Side-chain swaps in a nanobody against a DUF5615 protein

The target was a DUF5615 domain-containing protein from Cyanophyceae, possibly one domain of it: MKLLFDENLSPKLPNRLSDIFPNSLHARDVGMKAKIDPIVWDYAKDNDLIIVSKDADMHDLSLVFGNPPKVIWIRLGNCSTLQVENLLRQEFRAIELFYEDQTLSLLALS

The starting nanobody was: DVQLQASGGGSVQAGGSLRLSCVASQNISIFTLMGWYRQVPGSQRERVALIFGDRTAYAGSVEGRFTISRDNAKNSIYLQMNNLKPEDSAVYYCRASLSGSYWGQGTQVTVSS

Modelled complex:
Amino acid sequence: MKLLFDENLSPKLPNRLSDIFPNSLHARDVGMKAKIDPIVWDYAKDNDLIIVSKDADMHDLSLVFGNPPKVIWIRLGNCSTLQVENLLRQEFRAIELFYEDQTLSLLALS
Amino acid sequence: DVQLQASGGGSVQAGGSLRLSCVASQNISIFTLMGWYRQVPGSQRERVALIFGDRTAYAGSVEGRFTISRDNAKNSIYLQMNNLKPEDSAVYYCRASLSGSYWGQGTQVTVSS
């Protein structure tokens, strides 16, 4: 499972989570110019990346357009990079089940 | 700061058509997500139609009857509404998103049976 972290999340997250989410990327690594960008959406779709975002518009896009790509919606509010890392580590099994179920497009984590 | 001006609402008989327009104060080519929403008093705004890159999507209740489009040269998005029903009566709002969300003032659509 590979993650694509949106612009509002730390670019350090791919390396910090490389033990359980190897080959993950940050939006700046794929040329993102806007917070919500069709280029990034299509890149995640084409490369089997799960988008990780705090943005409510990403939640709406997932509900409207479905998967691929799958979306993890982080509901932590104002939070540190360590809190996001710990949440993704805690929820690893839920993320595995989510990834394997082709009928699921969106996972909300808090 | 972006200003959105919605227009084209009015009163129409069921089965009729209206075309809503939304004009932006800035070049709309920079927005990656745009759409139309509607609201009946006392309810939440509901999503009617979206443009996201080359993708469009519609609420199930309007699919096949409404068409969203954009014209970058006129800094405008449109909602063509055909075969209107009384349940389509609402205030219609346009929206544009970039780093934040920008909303038009709304335009009233009233469909009589």

The site comprised a target loop, K33 to D37, and helical residues including P38, W41, D42, D57, D60, L61, V64 and F65. Numbering runs sequentially along each chain, without an antibody scheme. All structures and binding outcomes here came from computation, not measurement. Each variant was built on and compared with the template, the best design up to that point.

One variant made three CDR3 swaps: L to G at position 98, S to D at 99 and G to S at 100. It was a better predicted binder and became the template. Before and after, positions 98 and 99 only grazed the target loop around K35, while 100 made no lasting contact. An acid near that lysine may have helped, but no single swap could be credited.

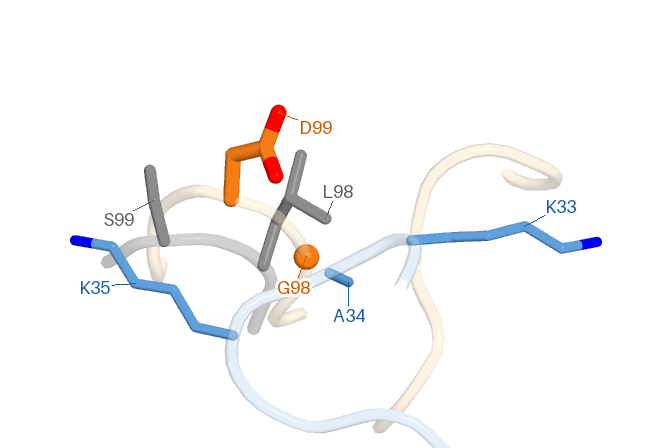
L to G at position 98 and S to D at 99 are shown with target K33, A34 and K35, with old side chains gray, new ones orange and target residues blue. Here and below, any dashes link polar atoms that lie close in one sampled model; a bond that most other predictions lack is treated as absent in the text.

Swapping T to P at position 32, in CDR1, also gave a better predicted binder and was kept. The threonine had hydrogen-bonded to the backbone of target I36 and rested on P38. Proline gave up the bond and lay against both residues, while binder F52 lost touch with I36. A compact, rigid ring plausibly suited this nonpolar patch.

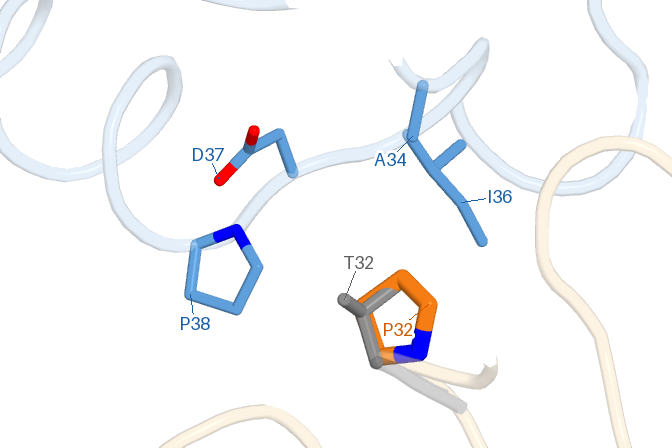
T to P at position 32 is shown with target I36 and P38.

Next came P to E at position 32 with R to N at 95, in CDR3. This was a much poorer predicted binder, with no reliable pose. The swaps put a charge where proline had met target I36 and P38, and removed the arginine that formed a salt bridge with target D57. Either could have been responsible.

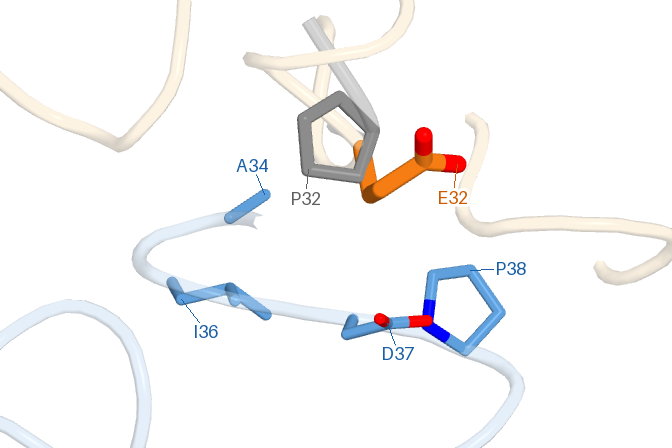
P to E at position 32 is shown with target I36 and P38.

Pairing F to V at position 52, in CDR2, with D to W at 99 produced a far poorer predicted binder that could not be placed with confidence. The phenylalanine had touched target D37, P38, W41, L61 and F65, a largely hydrophobic surface that valine was probably too small to cover. Tryptophan also displaced an aspartate that, in this template, hydrogen-bonded to the target's K35 backbone.

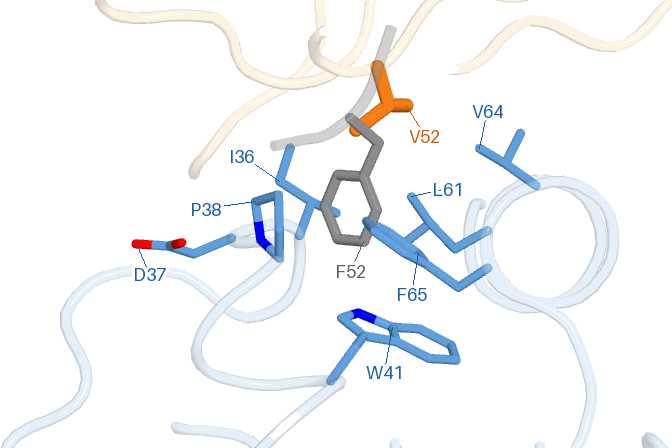
F to V at position 52 is shown with target P38, W41, L61 and F65.

On its own, L to G at position 50, in CDR2, made a much poorer predicted binder. The leucine had leaned on target V64, and without it no dependable pose emerged. Glycine presumably left a gap in the hydrophobic packing.

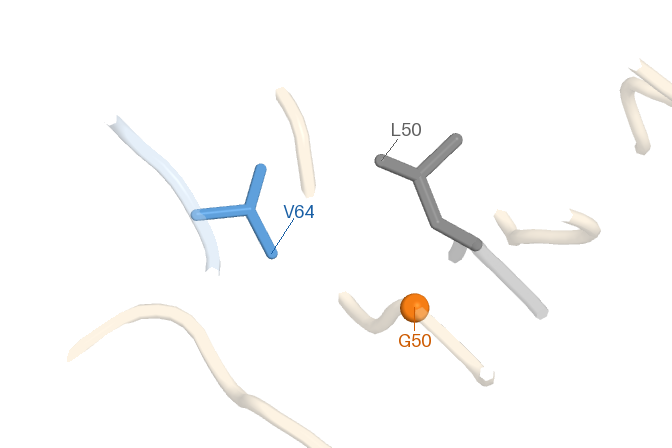
L to G at position 50 is shown with target V64.

With D to Y at position 99, the nanobody was a poorer predicted binder. Tyrosine lay against target K33 and A34 but lost the hydrogen bond to the K35 backbone, and contact with target I36 passed from binder L33 to F52. The added packing apparently did not repay the loss of a small, charged hydrogen-bond acceptor.

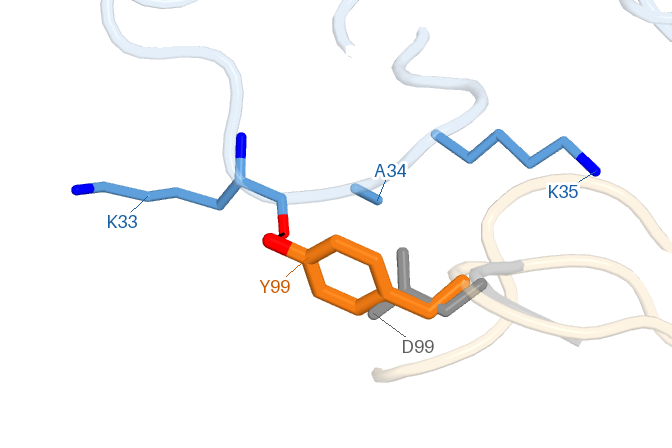
D to Y at position 99 is shown with target K33, A34 and K35.

L to G at position 50 returned alongside D to N at 99, giving a far poorer predicted binder. Asparagine kept the bond to the target's K35 backbone, but G50 merely brushed F65 where leucine had met V64. Binder L33 and S97 let go of target D57, while S101 bonded to it and R95 gained a salt bridge with target D60. Since the swap at 50 had been costly alone, it was the likelier cause.

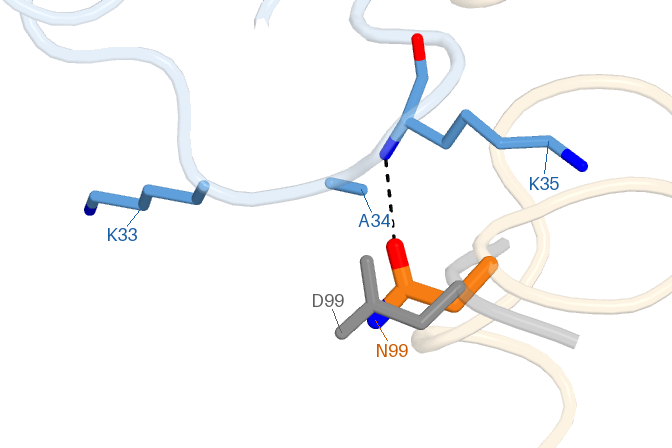
D to N at position 99 is shown with target K33, A34 and K35.

Changing G to K at position 53, in CDR2, yielded a poorer predicted binder. Glycine had scarcely reached target P38, whereas lysine pressed against it and formed a salt bridge with target D42. However, binder R55 lost its own bridge to D42, and F52 lost contact with target D37. The lysine seemed to replace an existing charge pair while unsettling its neighbours.

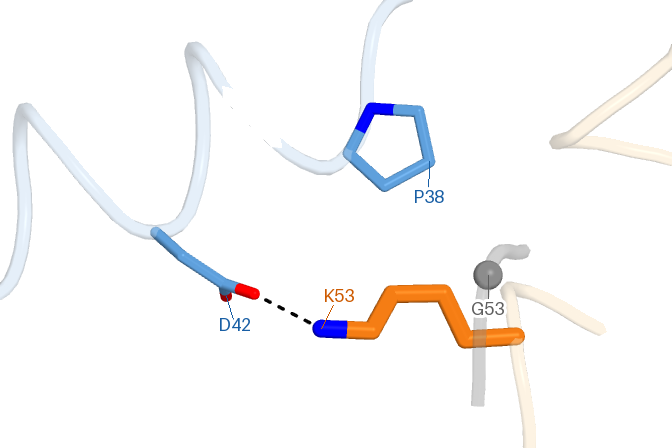
G to K at position 53 is shown with target P38 and D42.

Another variant combined F to Y at position 52 and T to I at 56, both in CDR2, with G to P at 98. It was a poorer predicted binder, and its pose shifted. Tyrosine hydrogen-bonded to the target's I36 backbone and reached V64, but left D37 and W41. Position 56 lost its faint touch on target F65, and P98 grazed D57 instead of the loop. The extra hydroxyl may have moved the ring, though the swaps were not separated.

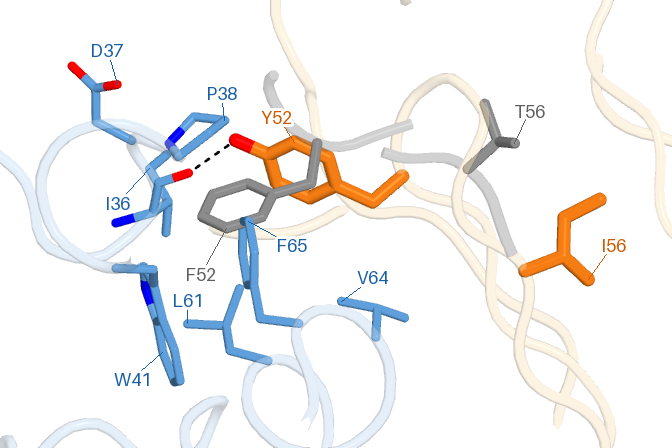
F to Y at position 52 and T to I at 56 are shown with target I36, P38, W41, V64 and F65.

A poorer predicted binder resulted from P to A at position 32 with G to L at 98. Alanine still met target I36 and P38, and leucine only skimmed K35, but binder D99 lost its bond to the K35 backbone. Glycine's flexibility may have helped position that aspartate, although losing proline could also have mattered.

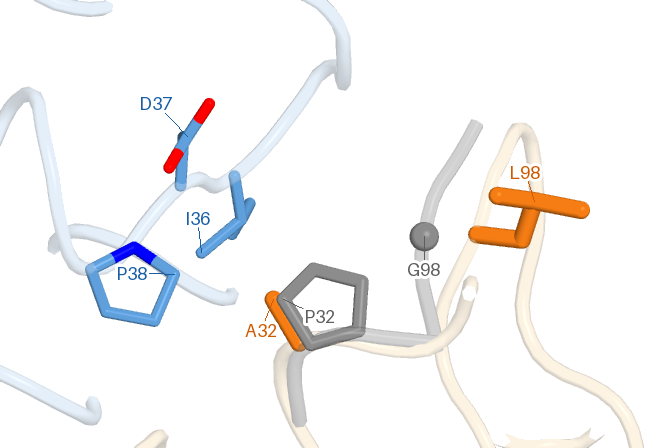
P to A at position 32 and G to L at 98 are shown with target I36, D37 and P38.

F to L at position 52 with G to D at 53 made a much poorer predicted binder, lacking any trustworthy pose. Leucine offered less surface than the ring that had spanned target P38, W41, L61 and F65. Aspartate, replacing a glycine beside P38, might also have been repelled by target D37 or D42.

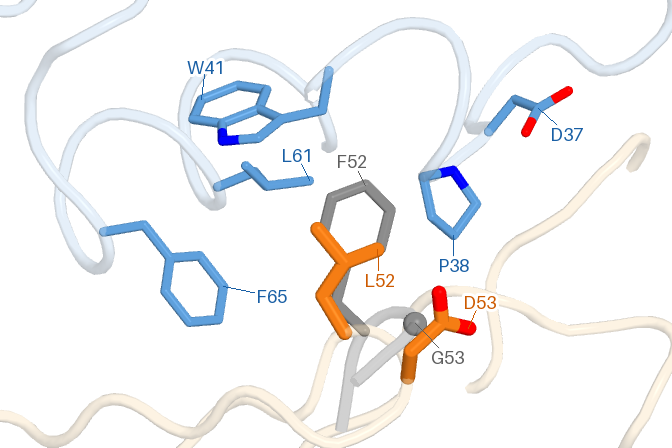
F to L at position 52 and G to D at 53 are shown with target D37, P38, W41, L61 and F65.

Trimming A to G at position 57, in CDR2, gave a better predicted binder, which became the template. Alanine had rested on target F65, while glycine only brushed V64 and F65. Elsewhere, binder P32 left target I36, but framework Y37 and R47 both gained contact with target D60, Y37 through a hydrogen bond. Removing the methyl group perhaps let the framework settle against the helix.

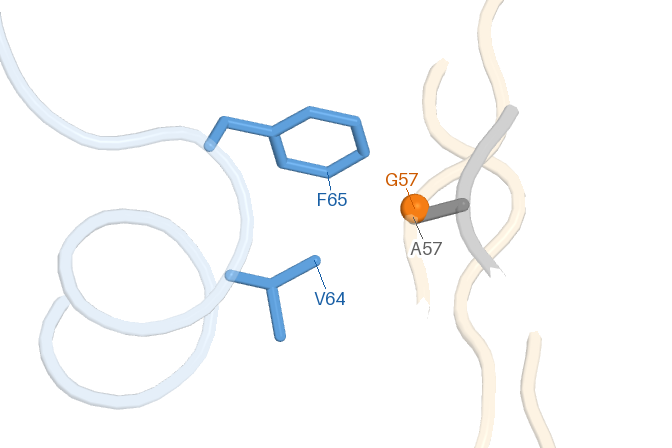
A to G at position 57 is shown with target V64 and F65.

The swap of G to Q at position 57 gave a far poorer predicted binder. Glutamine packed against target V64 and F65, which glycine had hardly touched, but binder Y37 lost target D60 and binder L33 lost target D57. The side chain appeared to act as a wedge.

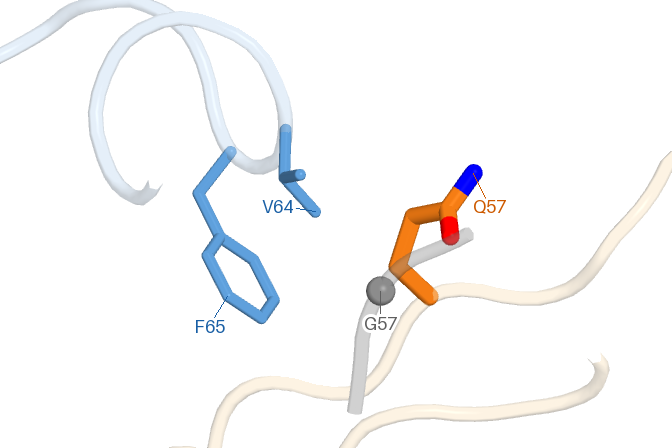
G to Q at position 57 is shown with target V64 and F65.

G to L at position 57 was likewise a much poorer predicted binder. Leucine met the same two target residues, and the same contacts with target D57 and D60 disappeared. That polar and hydrophobic side chains fared alike suggested size was the problem.

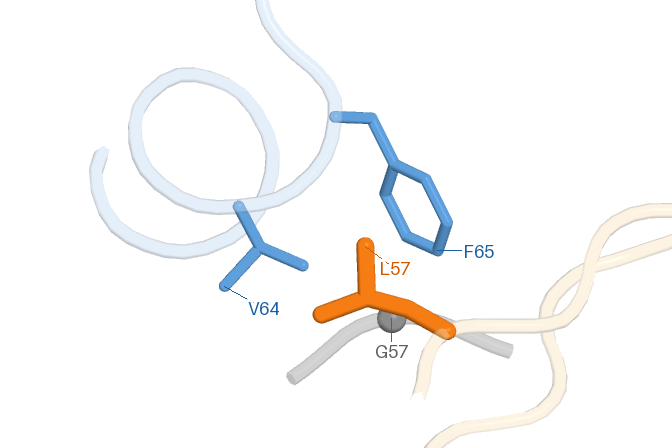
G to L at position 57 is shown with target V64 and F65.

Together, P to I at position 32, G to V at 57 and S to K at 97, in CDR3, produced a far poorer predicted binder with no convincing pose. Isoleucine replaced the proline on target P38, valine added bulk beside V64 and F65, and lysine removed the serine that hydrogen-bonded to target D57. Crowding at binder position 57 would fit the earlier variants, but all three could have contributed.

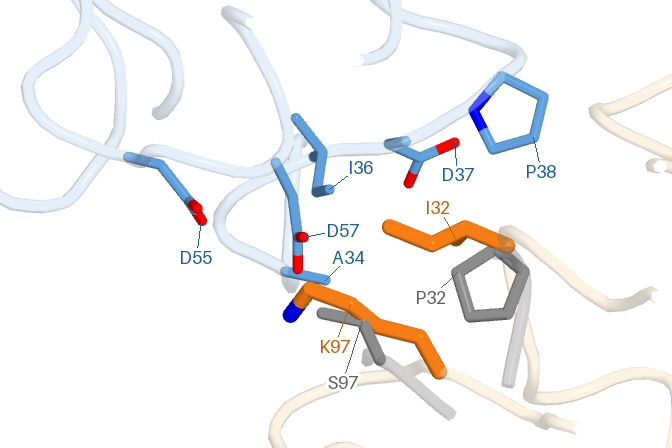
P to I at position 32 and S to K at 97 are shown with target I36, P38, D55 and D57.

The combination of M to L at position 34, in CDR1, and S to A at 101, in CDR3, was a better predicted binder and was kept. Position 34 had no persistent target contact either way, and alanine lost serine's faint touch on target D57. Binder L33 also lost contact with target I36 and L61. The contacts did not explain the gain.

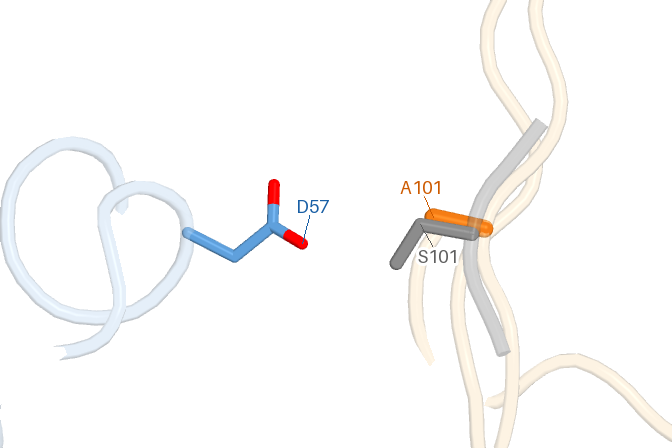
S to A at position 101 is shown with target D57.

That template was the best design overall, a far better predicted binder than the start, with a confidently modelled interface: DVQLQASGGGSVQAGGSLRLSCVASQNISIFPLLGWYRQVPGSQRERVALIFGDRTGYAGSVEGRFTISRDNAKNSIYLQMNNLKPEDSAVYYCRASGDSAYWGQGTQVTVSS

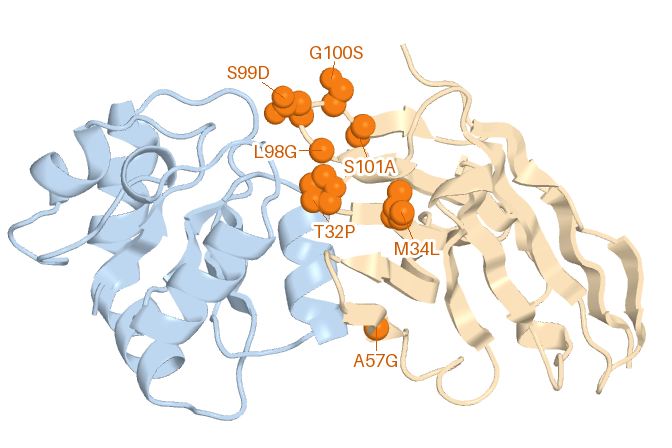
The final complex is shown with the target pale blue, the binder pale orange and side chains that differ from the start as orange spheres.

For this target, the predictions favored a hydrophobic centre: binder F52 across target P38, W41, L61 and F65, L50 against V64 and its neighbours, and P32 on I36 and P38. Around it, the target's acids had polar partners, with binder R55 at D42, R95 and S97 at D57, and Y37 at D60, while binder L33 and R47 added packing. The predictions also favored glycine at binder positions 53 and 57, aspartate over tyrosine at 99 and, less certainly, glycine at 98. They argued against stripping the side chain at 50, shrinking the one at 52 (tested only with other swaps), and adding bulk at 57, where new local contacts came at the expense of others.